Substitutions in a minibinder against a bacterial phosphomevalonate dehydratase small subunit-like domain

The target is a bacterial phosphomevalonate dehydratase small subunit-like domain-containing protein.

Target sequence: MIIQGKTVNAGVAEGEAIVTQMPFNFILDLDVHSGKVKSGHELKGQELTNKIFVFPTGRGSTWGALMAYESLLRGTFCKGMVCTEAEPVIGAVAIMLDVPMLHRLTVNPVEVIKTGDYVRMDATKGVVEVIKRV

Starting binder sequence: QMSDDEFRKAVLKQLRKIFEEFAEAFGLDIEEFDDFFGDDFPEAMREFLRDHGRDDEDVHRFREALKFRLEIFKKKLQ

All structures, and every gain, loss or lack of change described here, come from computation rather than measurement.

The first variant, F7L+E21Y+F22L+R69Y in the binder, is predicted to impair binding severely. No reliable placement on the target emerges. In the starting design, F7 on helix 1 lies against target V8, A86, P88 and H103, F22 covers target L66 and M96, and E21 hydrogen-bonds to target T62. Shrinking both aromatic rings and replacing the carboxylate may remove too much support. The starting design remains the current lead.

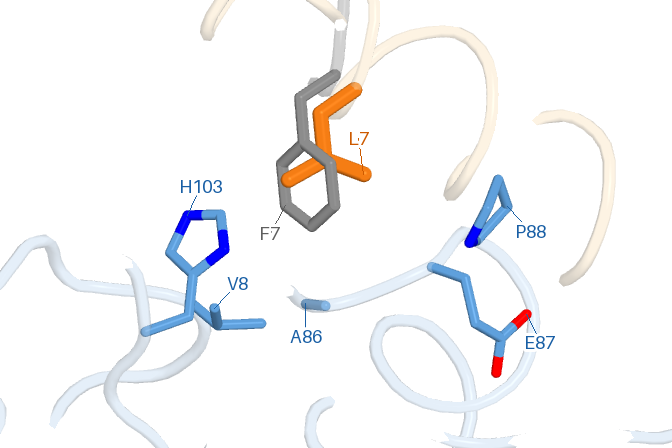
F7L near target V8, A86, P88 and H103, with the old side chain gray, the new one orange and target residues blue. Dashes in these pictures mark polar contacts in a single prediction; the discussion ignores those that don't recur across predictions.

V11W+I18Y+R54D+L66T also causes a large decrease in predicted affinity, again without a dependable complex. Before substitution, binder V11 sits against target P88, G91 and A92, and I18 against target T62, A65, A92 and M96, while the other positions contribute little contact. These close-fitting sites may lack room for aromatic rings.

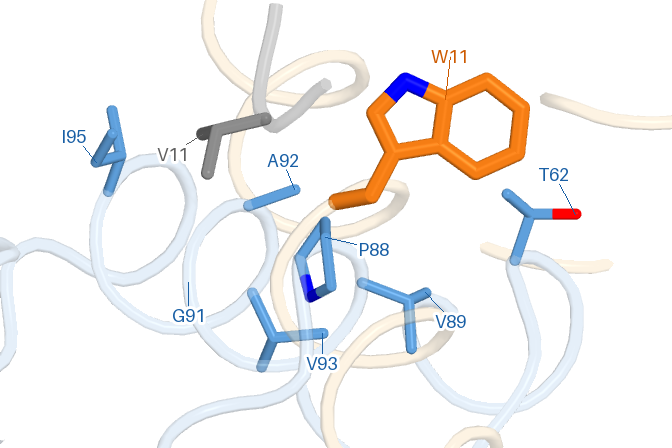
V11W, laid onto the earlier design's pose, near target P88, V89, G91, A92 and I95.

With D34K+R46K+F73Y+L77A, the modelled interface improves and the binder settles into a different position. On helix 3, where R46 had no lasting contact, K46 hydrogen-bonds to target N9, rests against target I95 and forms a salt bridge with target D98. Lysine suits such a site, with a greasy stem and a charged tip. On helix 4, Y73 meets target I27, L28 and W63, which F73 did not engage. Binder positions 34 and 77 stay off the interface.

Binder M45 and L49 also gain target M96, and F62 gains target L66, while E21 loses its packing against target T62. The gain plausibly reflects broader use of helices 3 and 4, but cannot be assigned to one substitution. All four are carried forward in the current lead.

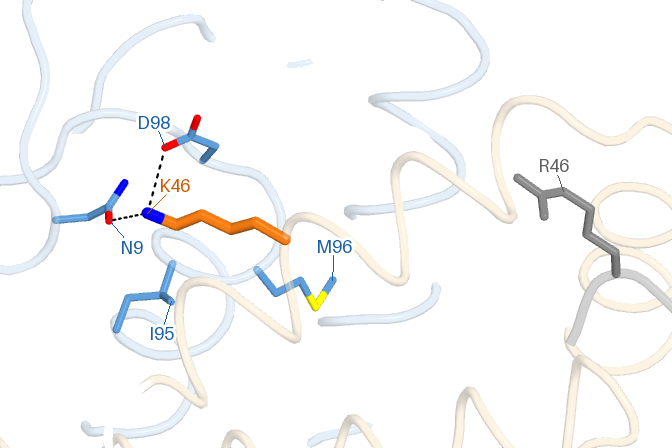
R46K, with the old binder laid onto the new pose, near target N9, I95, M96 and D98.

M2L+D4E is computed to be strongly favorable. In the binder's N-terminal loop, L2 keeps the backbone hydrogen bond to target R104 but gives up methionine's contact with target P88. On helix 1, E4 retains the salt bridge to target R104 and still lies against target K6, exchanging the salt bridge there for a hydrogen bond to target H103. The longer acid may reach this basic patch more comfortably, although it is not tested alone.

Farther away, binder F26 gains target Y69, K46 gains target M96 and R50 pairs with target D98, while F62 loses target L73. This variant becomes the current lead, and both substitutions are retained.

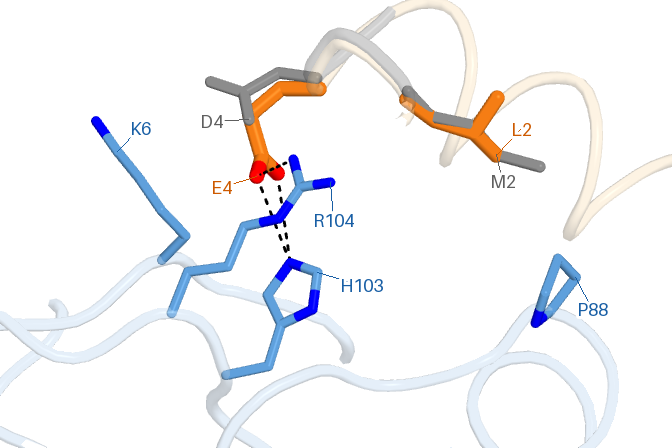
D4E and M2L near target K6, P88, H103 and R104.

For V11I+E21D+L66A+R69Q, predicted affinity decreases sharply. Binder I11 keeps the valine's contacts and adds target I95, and D21 meets target W63. On helix 4, however, A66 loses target M67 and E70, keeping only target L66, and Q69 keeps target W63 but loses target L66. Shortening these side chains may cost more than helix 1 gains. The current lead is kept.

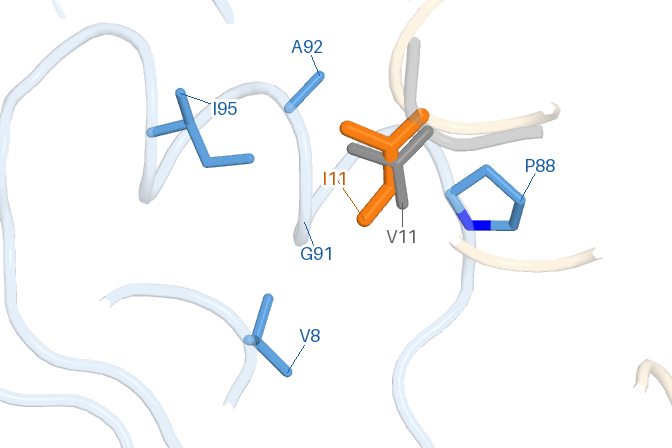
V11I near target V8, P88, G91, A92 and I95.

K17E+F22L+M45I+G53E is expected to be a much weaker binder. Binder L22 still meets target A65, Y69 and M96 but no longer reaches target L66. On helix 3, I45 loses methionine's contact with target M96, and E53 loses the glycine's backbone hydrogen bond to target Y69. E17 gives up only a marginal contact with target T62. The losses suggest poorer coverage of the hydrophobic surface around target M96 and Y69.

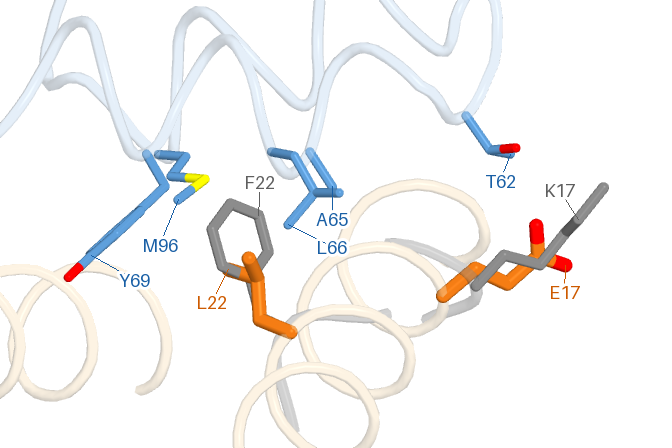
F22L and K17E near target T62, A65, L66, Y69 and M96.

The modelled interface deteriorates markedly with K9R+V11S+K17E+F26L, and the binder moves on the target. Binder S11 hydrogen-bonds to the backbone of target P88 and stays against G91, but loses valine's packing with target P88 and A92. L26 does not hold target Y69 as the phenylalanine did, and contacts at binder positions 9 and 17 hardly change. A new hydrogen bond apparently does not make up for the lost nonpolar contact.

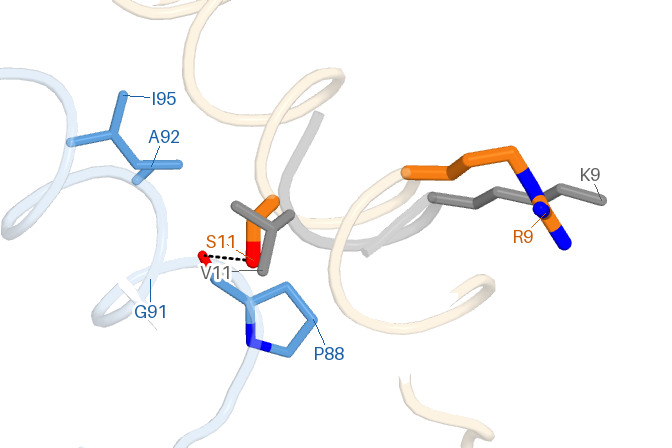
V11S and K9R near target P88, G91, A92 and I95.

L2Q+L49V is computed to be highly unfavorable. Binder Q2 loses the backbone hydrogen bond to target R104. V49 still touches target Y69 and M96 but loses its backbone hydrogen bond to Y69, and the neighboring salt bridge from binder R50 to target D98 disappears. Both hydrogen bonds use the main chain, so the leucine side chains probably help indirectly, by positioning it.

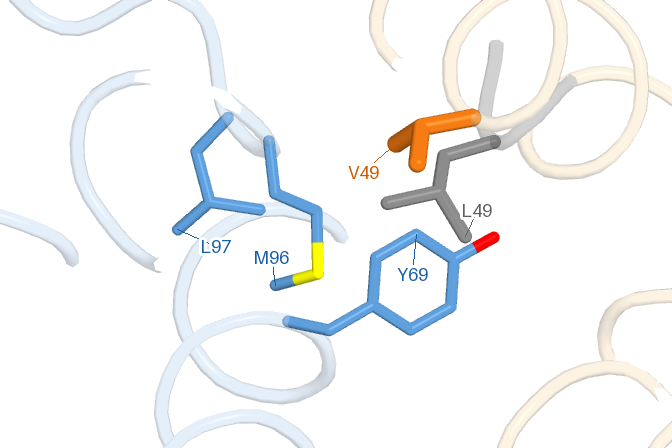
L49V near target Y69, M96 and L97.

A10Y+F26M+K46Y+L66H likewise brings a steep drop in predicted affinity. Binder Y46 touches target D98, but the salt bridge is gone, along with the hydrogen bond to target N9 and the contacts with target I95 and M96. A neutral ring cannot supply lysine's charge. Binder M26 loses target Y69, H66 loses target M67 and E70, and Y10 reaches only target P88, as alanine did. Any of these losses may contribute.

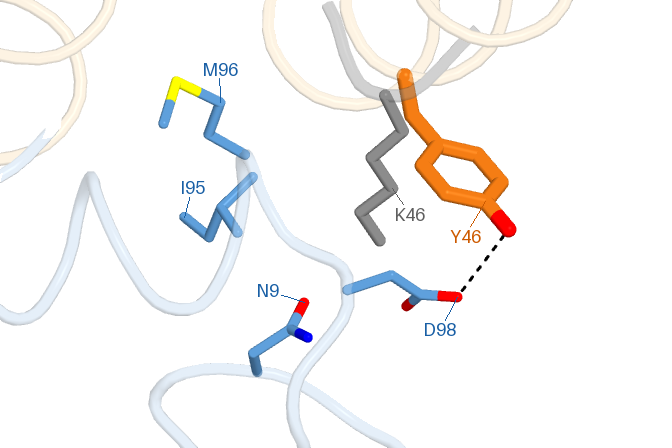
K46Y near target N9, I95, M96 and D98.

G53E+R69F is predicted to impair binding greatly. Binder E53 again lacks the backbone hydrogen bond to target Y69, perhaps because this close approach leaves little space for a side chain. F69 abandons the arginine's partners, target W63 and L66, for target Y69 and M96. In the rearranged complex, binder F22 and F26 both lose target Y69, so the new ring may be competing with them.

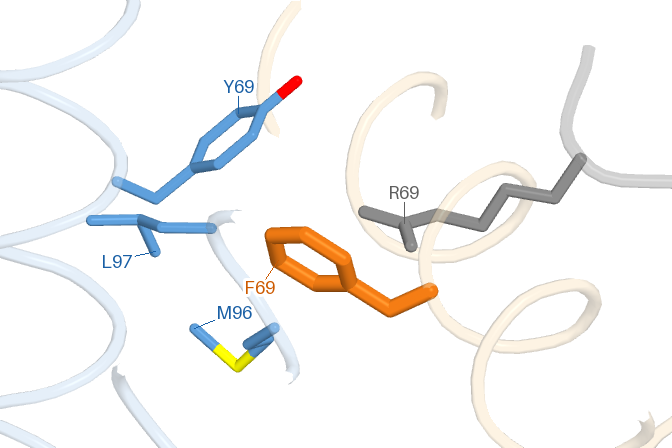
R69F, with the old binder laid onto the new pose, near target Y69, M96 and L97.

V11K+K46W is expected to bind far more weakly, and its position on the target is uncertain. It puts a long, charged side chain at the snug nonpolar site by target P88, G91 and A92, and removes the charge paired with target D98. Either change could account for the result.

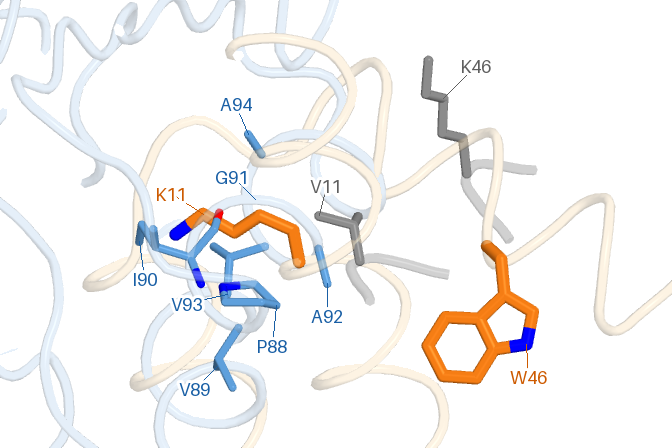
K46W and V11K, laid onto the earlier design's pose, with target P88, V89, G91 and A92 among the residues drawn.

Under A65G+R69F, the modelled interface deteriorates substantially. Binder G65 only grazes target Y69, and glycine may destabilize helix 4. F69 again leaves target W63 and L66 for M96. The binder is displaced, with F26 losing target Y69 and M45 losing target M96.

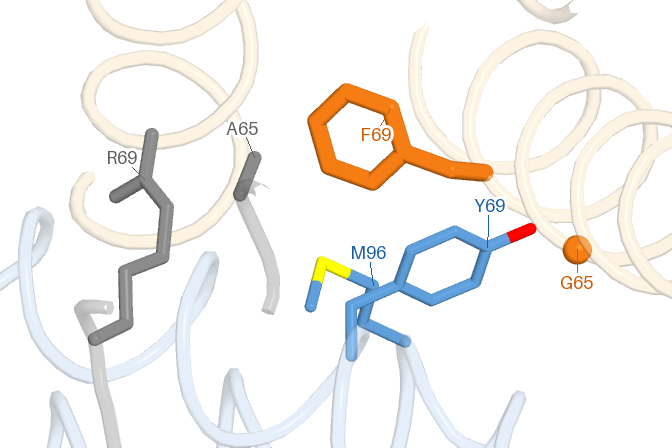
R69F and A65G, with the old binder laid onto the new pose, near target Y69 and M96.

K17E+R69F is also computed to be very unfavorable. Binder position 17 remains at the fringe of target T62, while F69 moves to target M96 and the same binder F26 and M45 contacts are lost. R69F is never tested alone, but its recurring pattern suggests that a ring here draws helix 4 away from the arrangement that arginine supports.

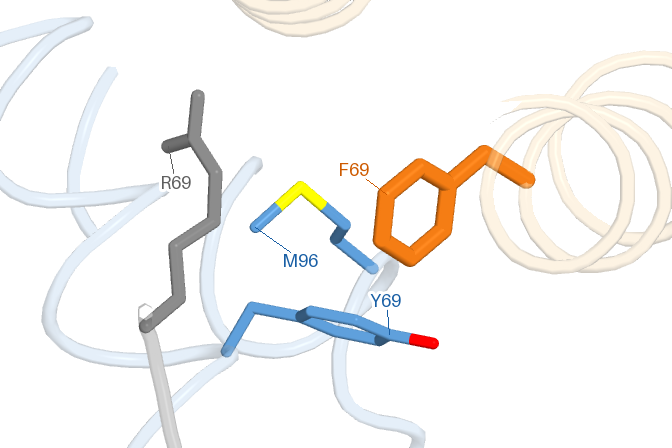
R69F, with the old binder laid onto the new pose, near target Y69 and M96.

Predicted affinity decreases strongly for Q14E+E43R+H60R+F68D. Binder E14 keeps the glutamine's contacts with target P88 and V89, and the other substituted positions stay clear of the target. Elsewhere, binder F22, F26 and K46 lose target A65, Y69 and M96, respectively. The direct contacts do not explain the decrease. An acid beside nonpolar residues, or disturbance of the binder's fold by F68D, may contribute.

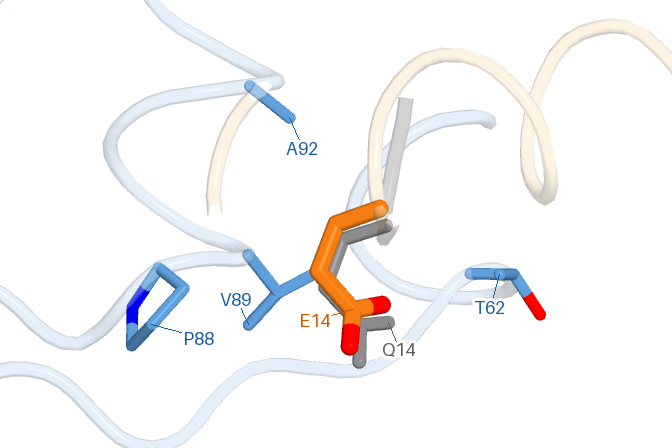
Q14E near target T62, P88, V89 and A92.

Q14E+R50K is predicted to weaken binding considerably. Binder E14 again keeps its contacts, but K50 loses the salt bridge to target D98, and K46 loses target I95 and M96. Although lysine preserves the charge, it may lack the reach and broad hydrogen-bonding head of arginine. A cost from Q14E cannot be excluded.

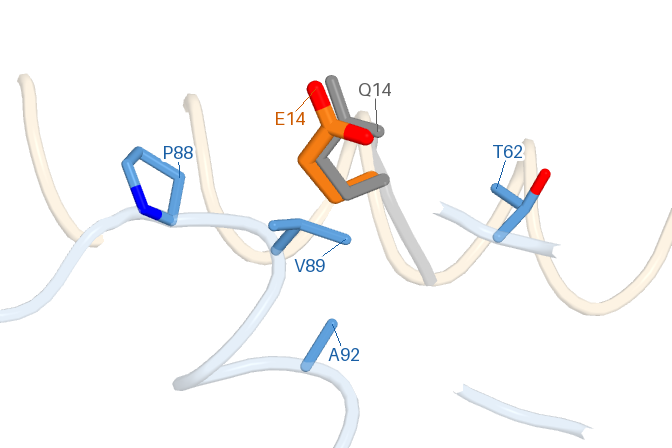
Q14E near target T62, P88, V89 and A92.

With Q1S+L49Q, the modelled interface deteriorates severely. Binder S1 retains only a faint contact with target R104. Q49 loses target Y69 and M96 altogether, including the backbone hydrogen bond, and binder F26 and K46 also lose nonpolar contacts. A polar amide seems poorly suited to this hydrophobic site. The current lead is unchanged.

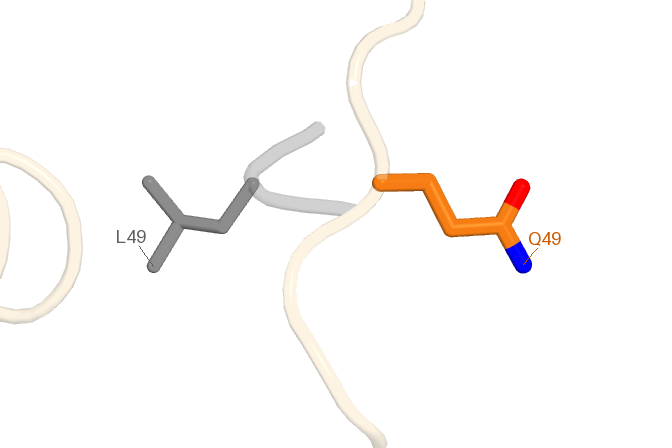
L49Q, with the old binder laid onto the new pose and no target residue close enough to be drawn.

The best design overall carries M2L+D4E+D34K+R46K+F73Y+L77A. It is expected to be a much stronger binder than the starting design, and its interface is modelled with confidence.

Final binder sequence: QLSEDEFRKAVLKQLRKIFEEFAEAFGLDIEEFKDFFGDDFPEAMKEFLRDHGRDDEDVHRFREALKFRLEIYKKKAQ

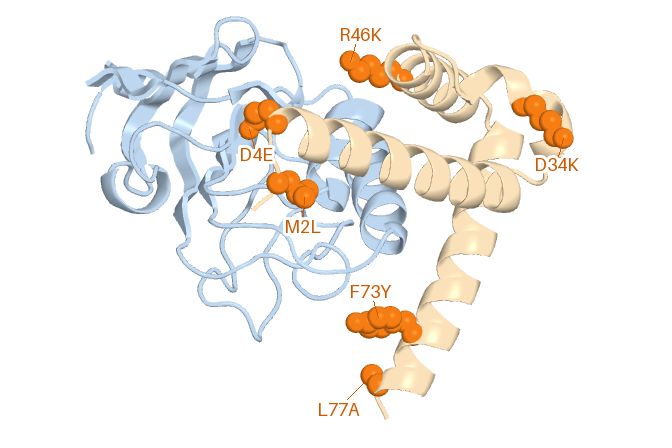
The whole final complex, with the target pale blue, the binder pale orange and side chains that differ from the start as orange spheres.

The predictions favor a binder that covers this target's hydrophobic surface with three helices and places complementary charges at its edges. Helix 1 uses aromatic F7 and compact, nonpolar V11 around target P88, aliphatic I18 by target T62 and A65, and aromatic F22 and F26 at target Y69. Helix 3 uses hydrophobic M45 and L49 against target M96, with G53 approaching target Y69. Helix 4 adds F62, L66 and the long side chain of R69 around target L66, and Y73 against target I27, L28 and W63. At the edges, the favored residues are binder L2 and acidic E4 by target R104, basic K46 and R50 by target D98, and R63 by target E70.

The predictions disfavor variants with bulky or polar residues at binder position 11, nonaromatic residues at 22 or 26, rings at 46 or 69, valine or glutamine at 49, and glutamate at 14 or 53. Because every variant combines substitutions, these preferences are inferences from recurring patterns. Conservative changes also need care, since lysine at 46 and glutamate at 4 accompany predicted gains, whereas lysine at 50 accompanies a large predicted loss.